# A nanobody against a Halothiobacillus DUF1292 protein

An isoleucine on a strand of the target, a DUF1292 domain-containing protein from Halothiobacillus, stood at the centre of this site. It offered the binder, a 117-residue nanobody, both a nonpolar side chain and a backbone open to hydrogen bonding. No experiments stand behind the structures or binding outcomes described here; all are predictions.

Target sequence: MTMASKILSIMPADDWYALISDEDEGIGYEPLTCFALVQTEEEGVLSTEVRPMVWADTAVMFADEIEGFMDLERIEEIGDDDDFDLDEEEQ

Starting nanobody: EVQLVESGGGLVQPGGSLTLSCAASGFPVSRALMAWYRQAPGKKRELVAFIRVSGKRKYMDSVKGRFTISRDNAKNSVYLQMNSLRAEDTAVYYCAALTPQMARQSWGQGTLVTVSS

The two are predicted to dock like this:
Amino acid sequence: MTMASKILSIMPADDWYALISDEDEGIGYEPLTCFALVQTEEEGVLSTEVRPMVWADTAVMFADEIEGFMDLERIEEIGDDDDFDLDEEEQ
Amino acid sequence: EVQLVESGGGLVQPGGSLTLSCAASGFPVSRALMAWYRQAPGKKRELVAFIRVSGKRKYMDSVKGRFTISRDNAKNSVYLQMNSLRAEDTAVYYCAALTPQMARQSWGQGTLVTVSS
Repeated sequence: MTMASKILSIMPADDWYALISDEDEGIGYEPLTCFALVQTEEEGVLSTEVRPMVWADTAVMFADEIEGFMDLERIEEIGDDDDFDLDEEEQ
Repeated sequence: EVQLVESGGGLVQPGGSLTLSCAASGFPVSRALMAWYRQAPGKKRELVAFIRVSGKRKYMDSVKGRFTISRDNAKNSVYLQMNSLRAEDTAVYYCAALTPQMARQSWGQGTLVTVSS
């Protein structure tokens, strides 16, 4: 059965990764290109969902359709804690 | 350079307990997905448990309730507490690490756990 779908909009996915399991390589991270708002029509019923997208080889793909996809994880770049006490010796 | 050193394997009776340790260097465990895999003779390597950067944990069904993965960021180490051990838990256990900067998981040398009467 062919489901008709289209991307309505895309959104940033900074620091987001798809966890993908591979039998030979173990678990890997694939950085997301974006999140996409996807509209799907099935038997006249419209639905929408936000889906993760990755760059794979020559095309952007939905991460949740990759064999071995497990979940998403946000791995924020470590910044300092906001509580950087200023004292004169550190300046 | 990334290094993972497992320890704590040994011979234990069914129903017994064992704690495996994985000392990591070259990266902070707090910024990595840390995993334990095992491989029994003649079987494929299988994922046992992992702890994500967020701290969320996941376990294979056969070890849920018996095994606990944890990490100690101050010691840069990861642990696998194994309780209620069974003969089918006999395997070489491997610590593995993955950060976004790694091309693939880094693996330790493995530690043997034997559950036998």

Numbering is sequential along each chain and follows no antibody scheme. The isoleucine, Ile27, belonged to a largely nonpolar target patch with Tyr17, Leu19, Tyr29, Met70 and Ile75, bordered by the acidic Glu23, Asp24, Asp71 and Glu73. The nanobody met this surface with its framework and all three CDR loops.

## The central strand and its acidic border

The swap L98V shortened a CDR3 leucine that lay against the target's Ile27, Gly28 and Tyr29. The predicted binding outlook was positive, and the variant became the running best. Val98 touched only Tyr29, so added contact did not explain the gain; its compact shape may simply have fitted more easily.

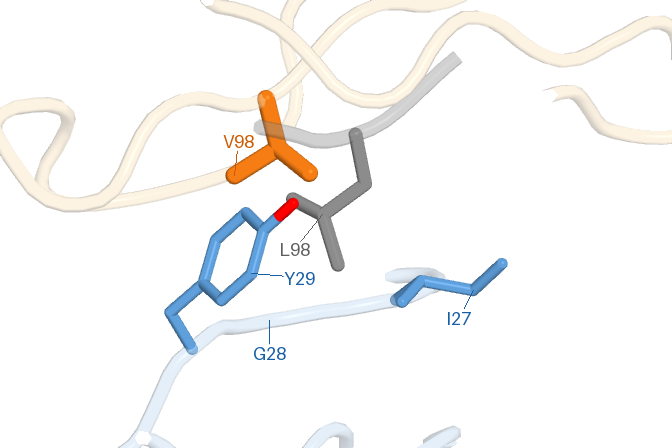
L98V beside target Ile27, Gly28 and Tyr29, with the old side chain gray, the new one orange and target residues blue. Here and below, any dashes link polar atoms that lie close in one sampled model; the description keeps to bonds found in a majority of the models.

R52H/V53Y altered neighbours in CDR2. Arg52 had formed salt bridges with the target's Asp71 and Glu73, hydrogen-bonded to the Leu72 backbone and touched Leu19, while Val53 rested on Ile75 and bonded to Glu73 through its own backbone. The pair was predicted to be highly unfavorable. No reliable binding pose emerged, and lost charge could not be separated from added bulk as the cause.

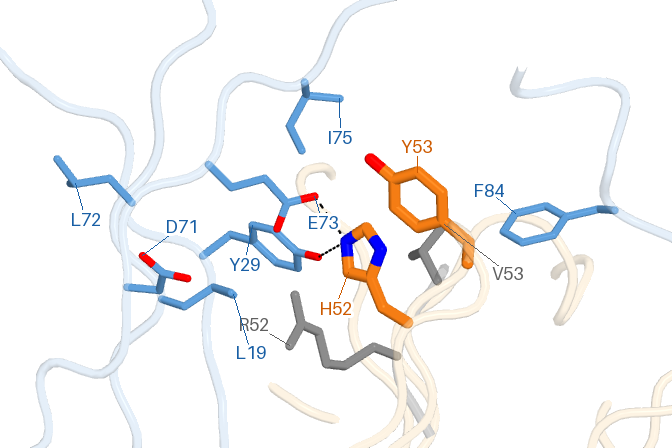
R52H/V53Y near target Leu19, Asp71, Leu72, Glu73 and Ile75.

In CDR1, R31H replaced an arginine that hydrogen-bonded to the backbone of target Glu76. Against the running best, modelled binding was worse. His31 leaned on target Ile78 without making that bond, and the binder's Phe50 left Ile27. Arginine's reach and charge probably suited this acidic loop better.

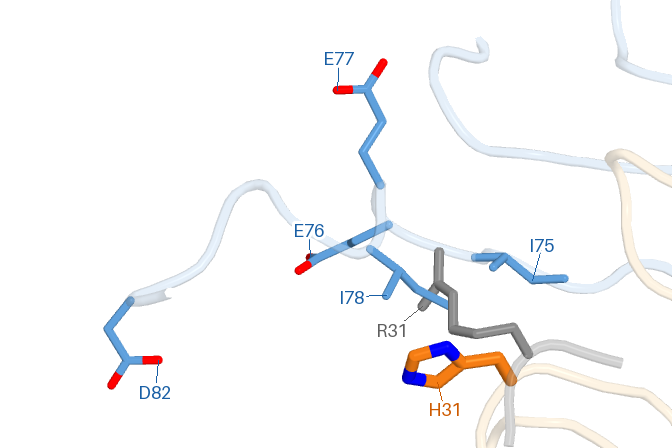
R31H beside target Glu76, Glu77 and Ile78.

Q105Y exchanged a CDR3 glutamine that lay over target Gly26 and hydrogen-bonded to the Ile27 backbone. As far as predicted binding went, the swap was detrimental. Tyr105 kept both interactions and added packing against Ile27, but the binder's Leu47 lost its own contact there. The rigid ring may have disturbed how the framework sat.

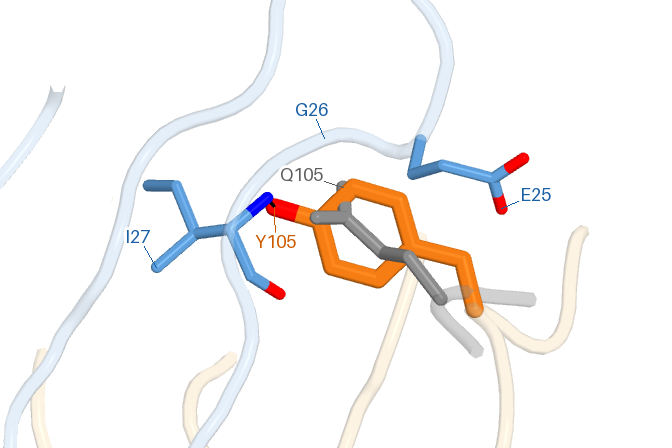
Q105Y beside target Glu25, Gly26 and Ile27.

V98W put tryptophan where the binder's valine touched target Tyr29. Checked computationally, it looked like a large downgrade. The nanobody could not be placed with confidence, perhaps because the indole needed more room than the strand allowed.

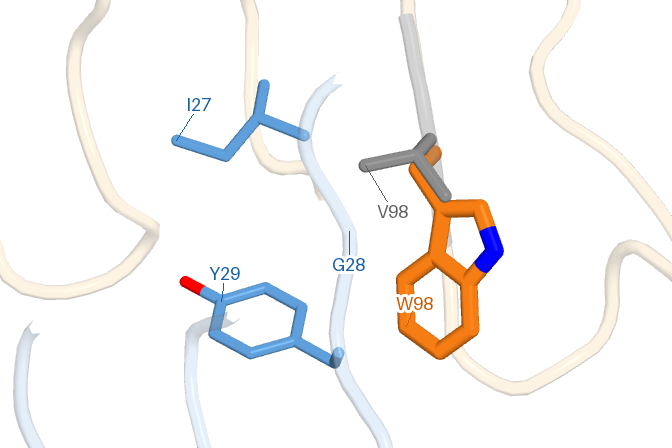
V98W with target Ile27, Gly28 and Tyr29.

Q105M again replaced the glutamine that met target Gly26 and the Ile27 backbone. The computed outlook for binding was positive, and this swap joined L98V in the running best. Met105 gave up the hydrogen bond and lay across both Gly26 and Ile27, while the binder's Trp107 also reached Gly26. Glycine leaves a strand's face uncovered, and a flexible nonpolar chain plausibly followed that surface better than an amide or a stiff ring.

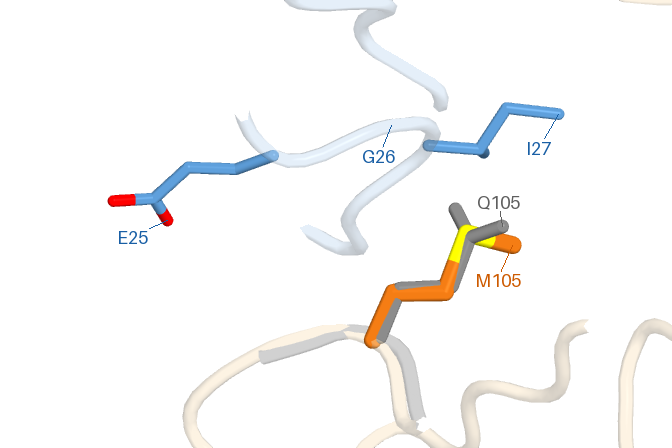
Q105M beside target Glu25, Gly26 and Ile27.

## The surface around target Tyr29

V98Y set a tyrosine in place of the valine resting on target Tyr29. Its predicted effect on binding was strongly unfavorable. As with tryptophan, no dependable pose resulted, which suggested that large aromatic groups crowded this position.

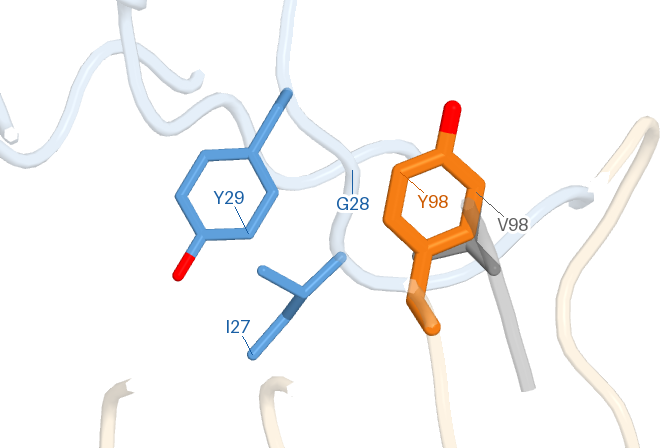
V98Y with target Ile27, Gly28 and Tyr29.

L33Y/V98Y combined that swap opposite Tyr29 with one in CDR1, where Leu33 nestled among the target's Leu19, Ile27 and Tyr29. Modelled binding was far worse than for the running best. The arrangement of the complex was uncertain, and since V98Y alone had done the same, little could be inferred about Tyr33.

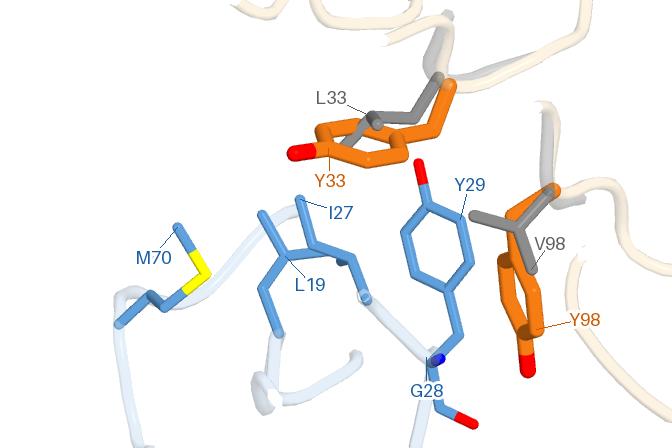
L33Y/V98Y laid onto the earlier design's pose, with target Leu19, Ile27, Tyr29 and Met70.

V98H brought an imidazole to the valine's place against target Tyr29. For binding, the swap was predicted to be neutral, and valine stayed. His98 touched Gly28 and Tyr29 and hydrogen-bonded to the Tyr29 backbone. Elsewhere the binder's Arg31 bonded to the Glu76 backbone, its Phe50 reached Leu19 and its Val53 backbone bonded to Tyr29, while its Trp107 left Gly26. This smaller ring apparently fitted, although the cost of burying polar atoms may have cancelled the new bonds.

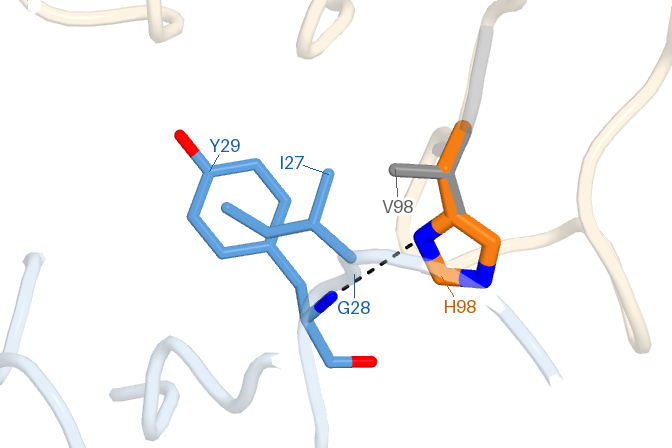
V98H with target Ile27, Gly28 and Tyr29.

## From target Tyr29 to the Glu73 strand

R52M/P100V changed CDR2 and CDR3 together. Arg52 had paired with the target's Asp71 and Glu73, bonded to the Leu72 backbone and touched Leu19; Pro100 had sat among target Tyr17, Tyr29 and Ile75. In the computed comparison the variant looked like an upgrade, and both swaps entered the running best.

Met52 lay against Leu19, Asp71 and Glu73, and Val100 kept the proline's partners. The binder's Lys56 gained a salt bridge to Asp71, its Val53 added packing against Glu73, and its Arg31 bonded to the Glu76 backbone. Lys56 may have partly taken over charge pairing while methionine supplied nonpolar contact, but neither swap was tested alone, so the credit belonged to the pair.

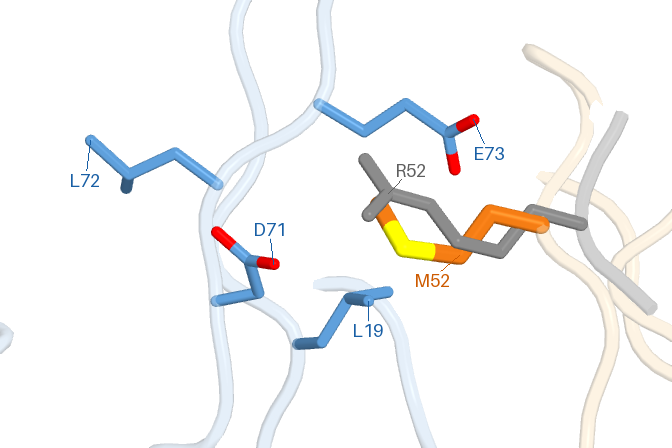
R52M among target Leu19, Asp71, Leu72 and Glu73.

V98T exchanged a methyl group for a hydroxyl on the binder residue touching target Tyr29. The predicted binding outlook was neutral, and valine was retained. Thr98 made the same contact, suggesting that the small branched shape mattered more than strict hydrophobicity.

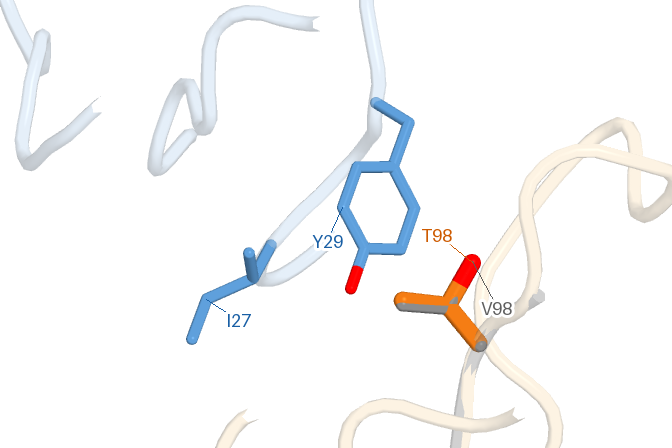
V98T beside target Ile27 and Tyr29.

V53K placed a positive charge in CDR2, where valine pressed against target Glu73 and Ile75 and bonded to Glu73 through its backbone. The swap was computed to be very unfavorable. Lys53 kept the backbone bond but lost the packing and formed no salt bridge. The binder's Arg31 also lost its bond to Glu76, and its Met52 parted from Asp71. Despite the nearby acids, this position seemed to need a compact nonpolar group.

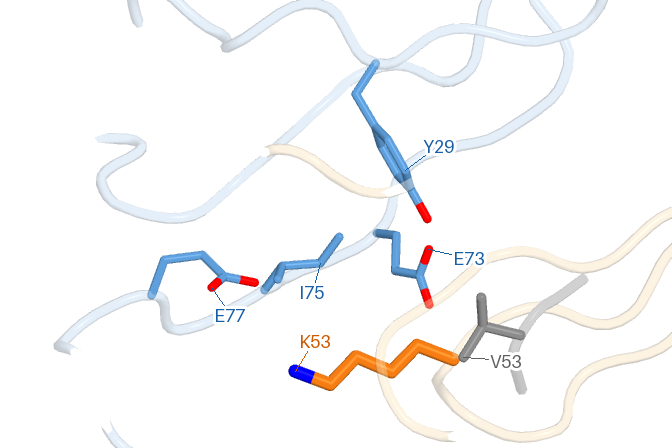
V53K near target Tyr29, Glu73, Ile75 and Glu77.

L33Y/V100A enlarged the leucine touching target Leu19, Ile27 and Tyr29, and trimmed the valine touching Tyr17, Tyr29 and Ile75. Predicted binding fell far below that of the running best. Tyr33 added Met70 to the leucine's partners, Ala100 reached only Tyr17, and the nanobody shifted. Its Val98 now met Gly28, but the framework lost the hydrogen bonds from Tyr37 and Arg45 to the Ile27 and Asp24 backbones, along with the salt bridge from Lys44 to Glu23. Bulk in one place and a gap in another may have tilted the binder.

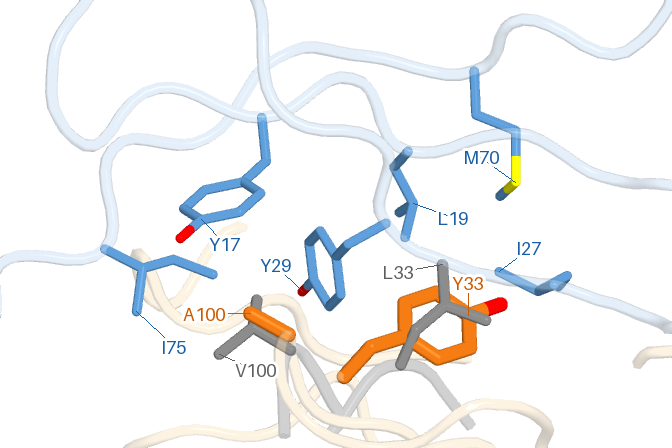
L33Y/V100A with target Tyr17, Leu19, Ile27, Tyr29, Met70 and Ile75.

S54G removed the side chain of a CDR2 serine whose backbone bonded to target Glu73. As far as modelled binding went, the swap was neutral, and serine remained. Gly54 made the same bond, so the side chain probably contributed little.

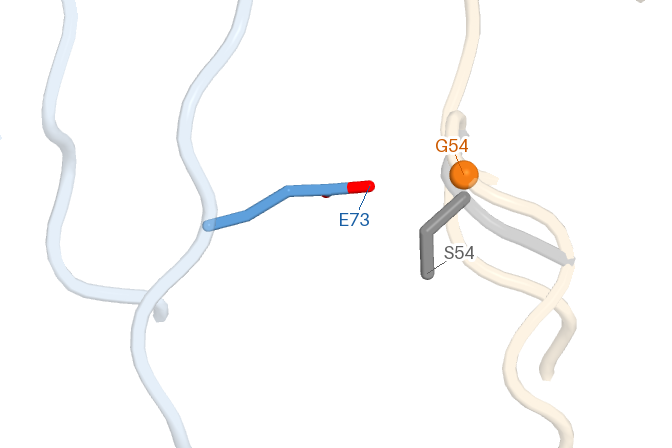
S54G beside target Glu73.

## The patch of target Leu19, Ile27 and Met70

L33R introduced arginine where the binder's leucine met target Leu19, Ile27 and Tyr29. Checked by computation, it looked like a severe downgrade. No trustworthy pose was found, plausibly because a long, charged side chain is costly to bury among nonpolar ones.

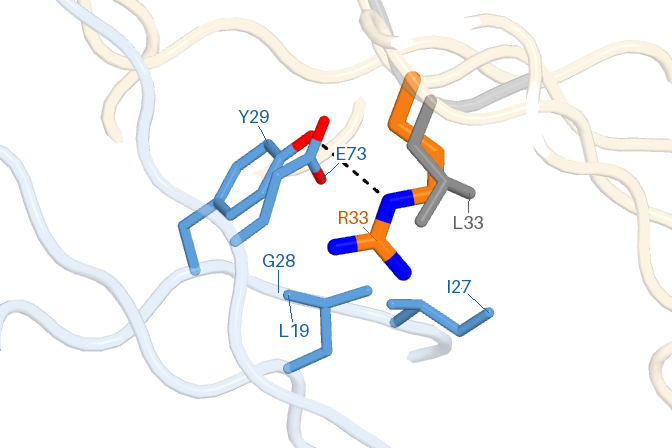
L33R near target Leu19, Ile27, Tyr29 and Glu73.

F50W enlarged the CDR2 ring that covered target Ile27 and Met70. The expected effect on binding was neutral, and phenylalanine was kept. Trp50 touched only Met70, and the binder's Lys58 lost its hydrogen bond to the Met70 backbone and its salt bridge to Asp71. The contacts did not explain why these losses were tolerated.

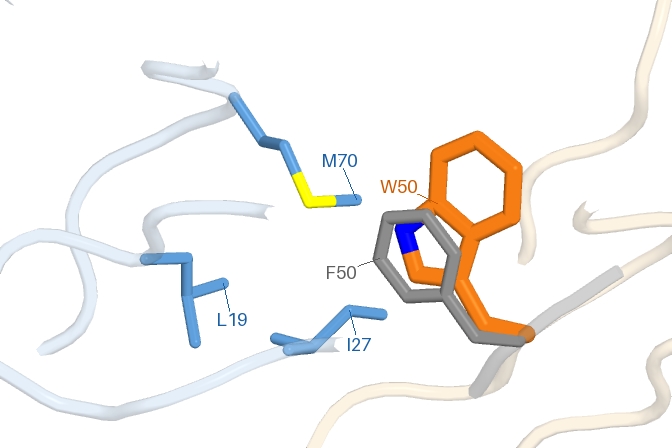
F50W beside target Leu19, Ile27 and Met70.

L33Y, now alone, replaced the leucine lying among target Leu19, Ile27 and Tyr29. The prediction for binding was unfavorable. Tyr33 kept those partners and reached Met70, but the framework's Tyr37, Lys44 and Arg45 again lost their polar links. Tyrosine was thus enough to break them, perhaps by propping the framework away from the target. The steeper fall of L33Y/V100A suggested that alanine had carried a further cost.

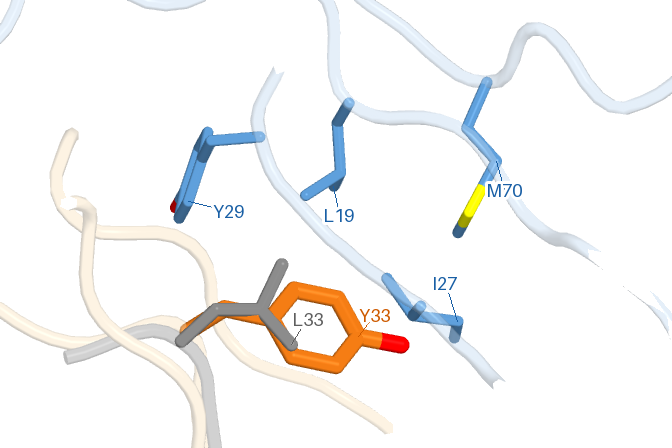
L33Y among target Leu19, Ile27, Tyr29 and Met70.

## The whole interface

The best design overall carried R52M/L98V/P100V/Q105M. It was predicted to bind far better than the starting nanobody, and its interface was modelled with confidence.

Final nanobody: EVQLVESGGGLVQPGGSLTLSCAASGFPVSRALMAWYRQAPGKKRELVAFIMVSGKRKYMDSVKGRFTISRDNAKNSVYLQMNSLRAEDTAVYYCAAVTVQMARMSWGQGTLVTVSS

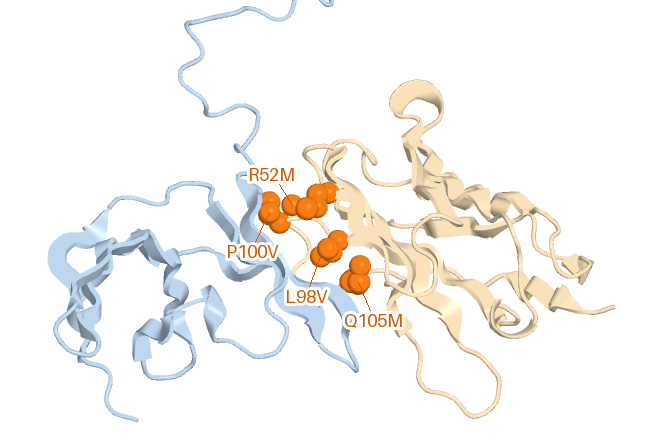
The final complex, with the target pale blue, the binder pale orange and the side chains that differ from the start as orange spheres.

The predictions favored moderately sized nonpolar side chains over the target's central patch: leucine at binder position 33, flexible methionine at 105 across Gly26 and Ile27, and valine at 98 against Tyr29, where threonine or histidine served about equally. Position 50 accepted phenylalanine or tryptophan against Met70. Met52 and Val100 were favored as a pair, with Val53 and Val100 both covering target Ile75.

Around that core, the favored design held the acidic border through the binder's Arg31, Lys44, Arg45, Lys56 and Lys58. Its Tyr37 bonded to the Ile27 backbone, and its own backbone at 53 and 54 bonded to Glu73, with no side chain needed at 54. The predictions disfavored tyrosine at 33, 98 or 105, tryptophan at 98 and histidine at 31. Acidic as the target was, they also disfavored positive side chains at the packing positions 33 and 53.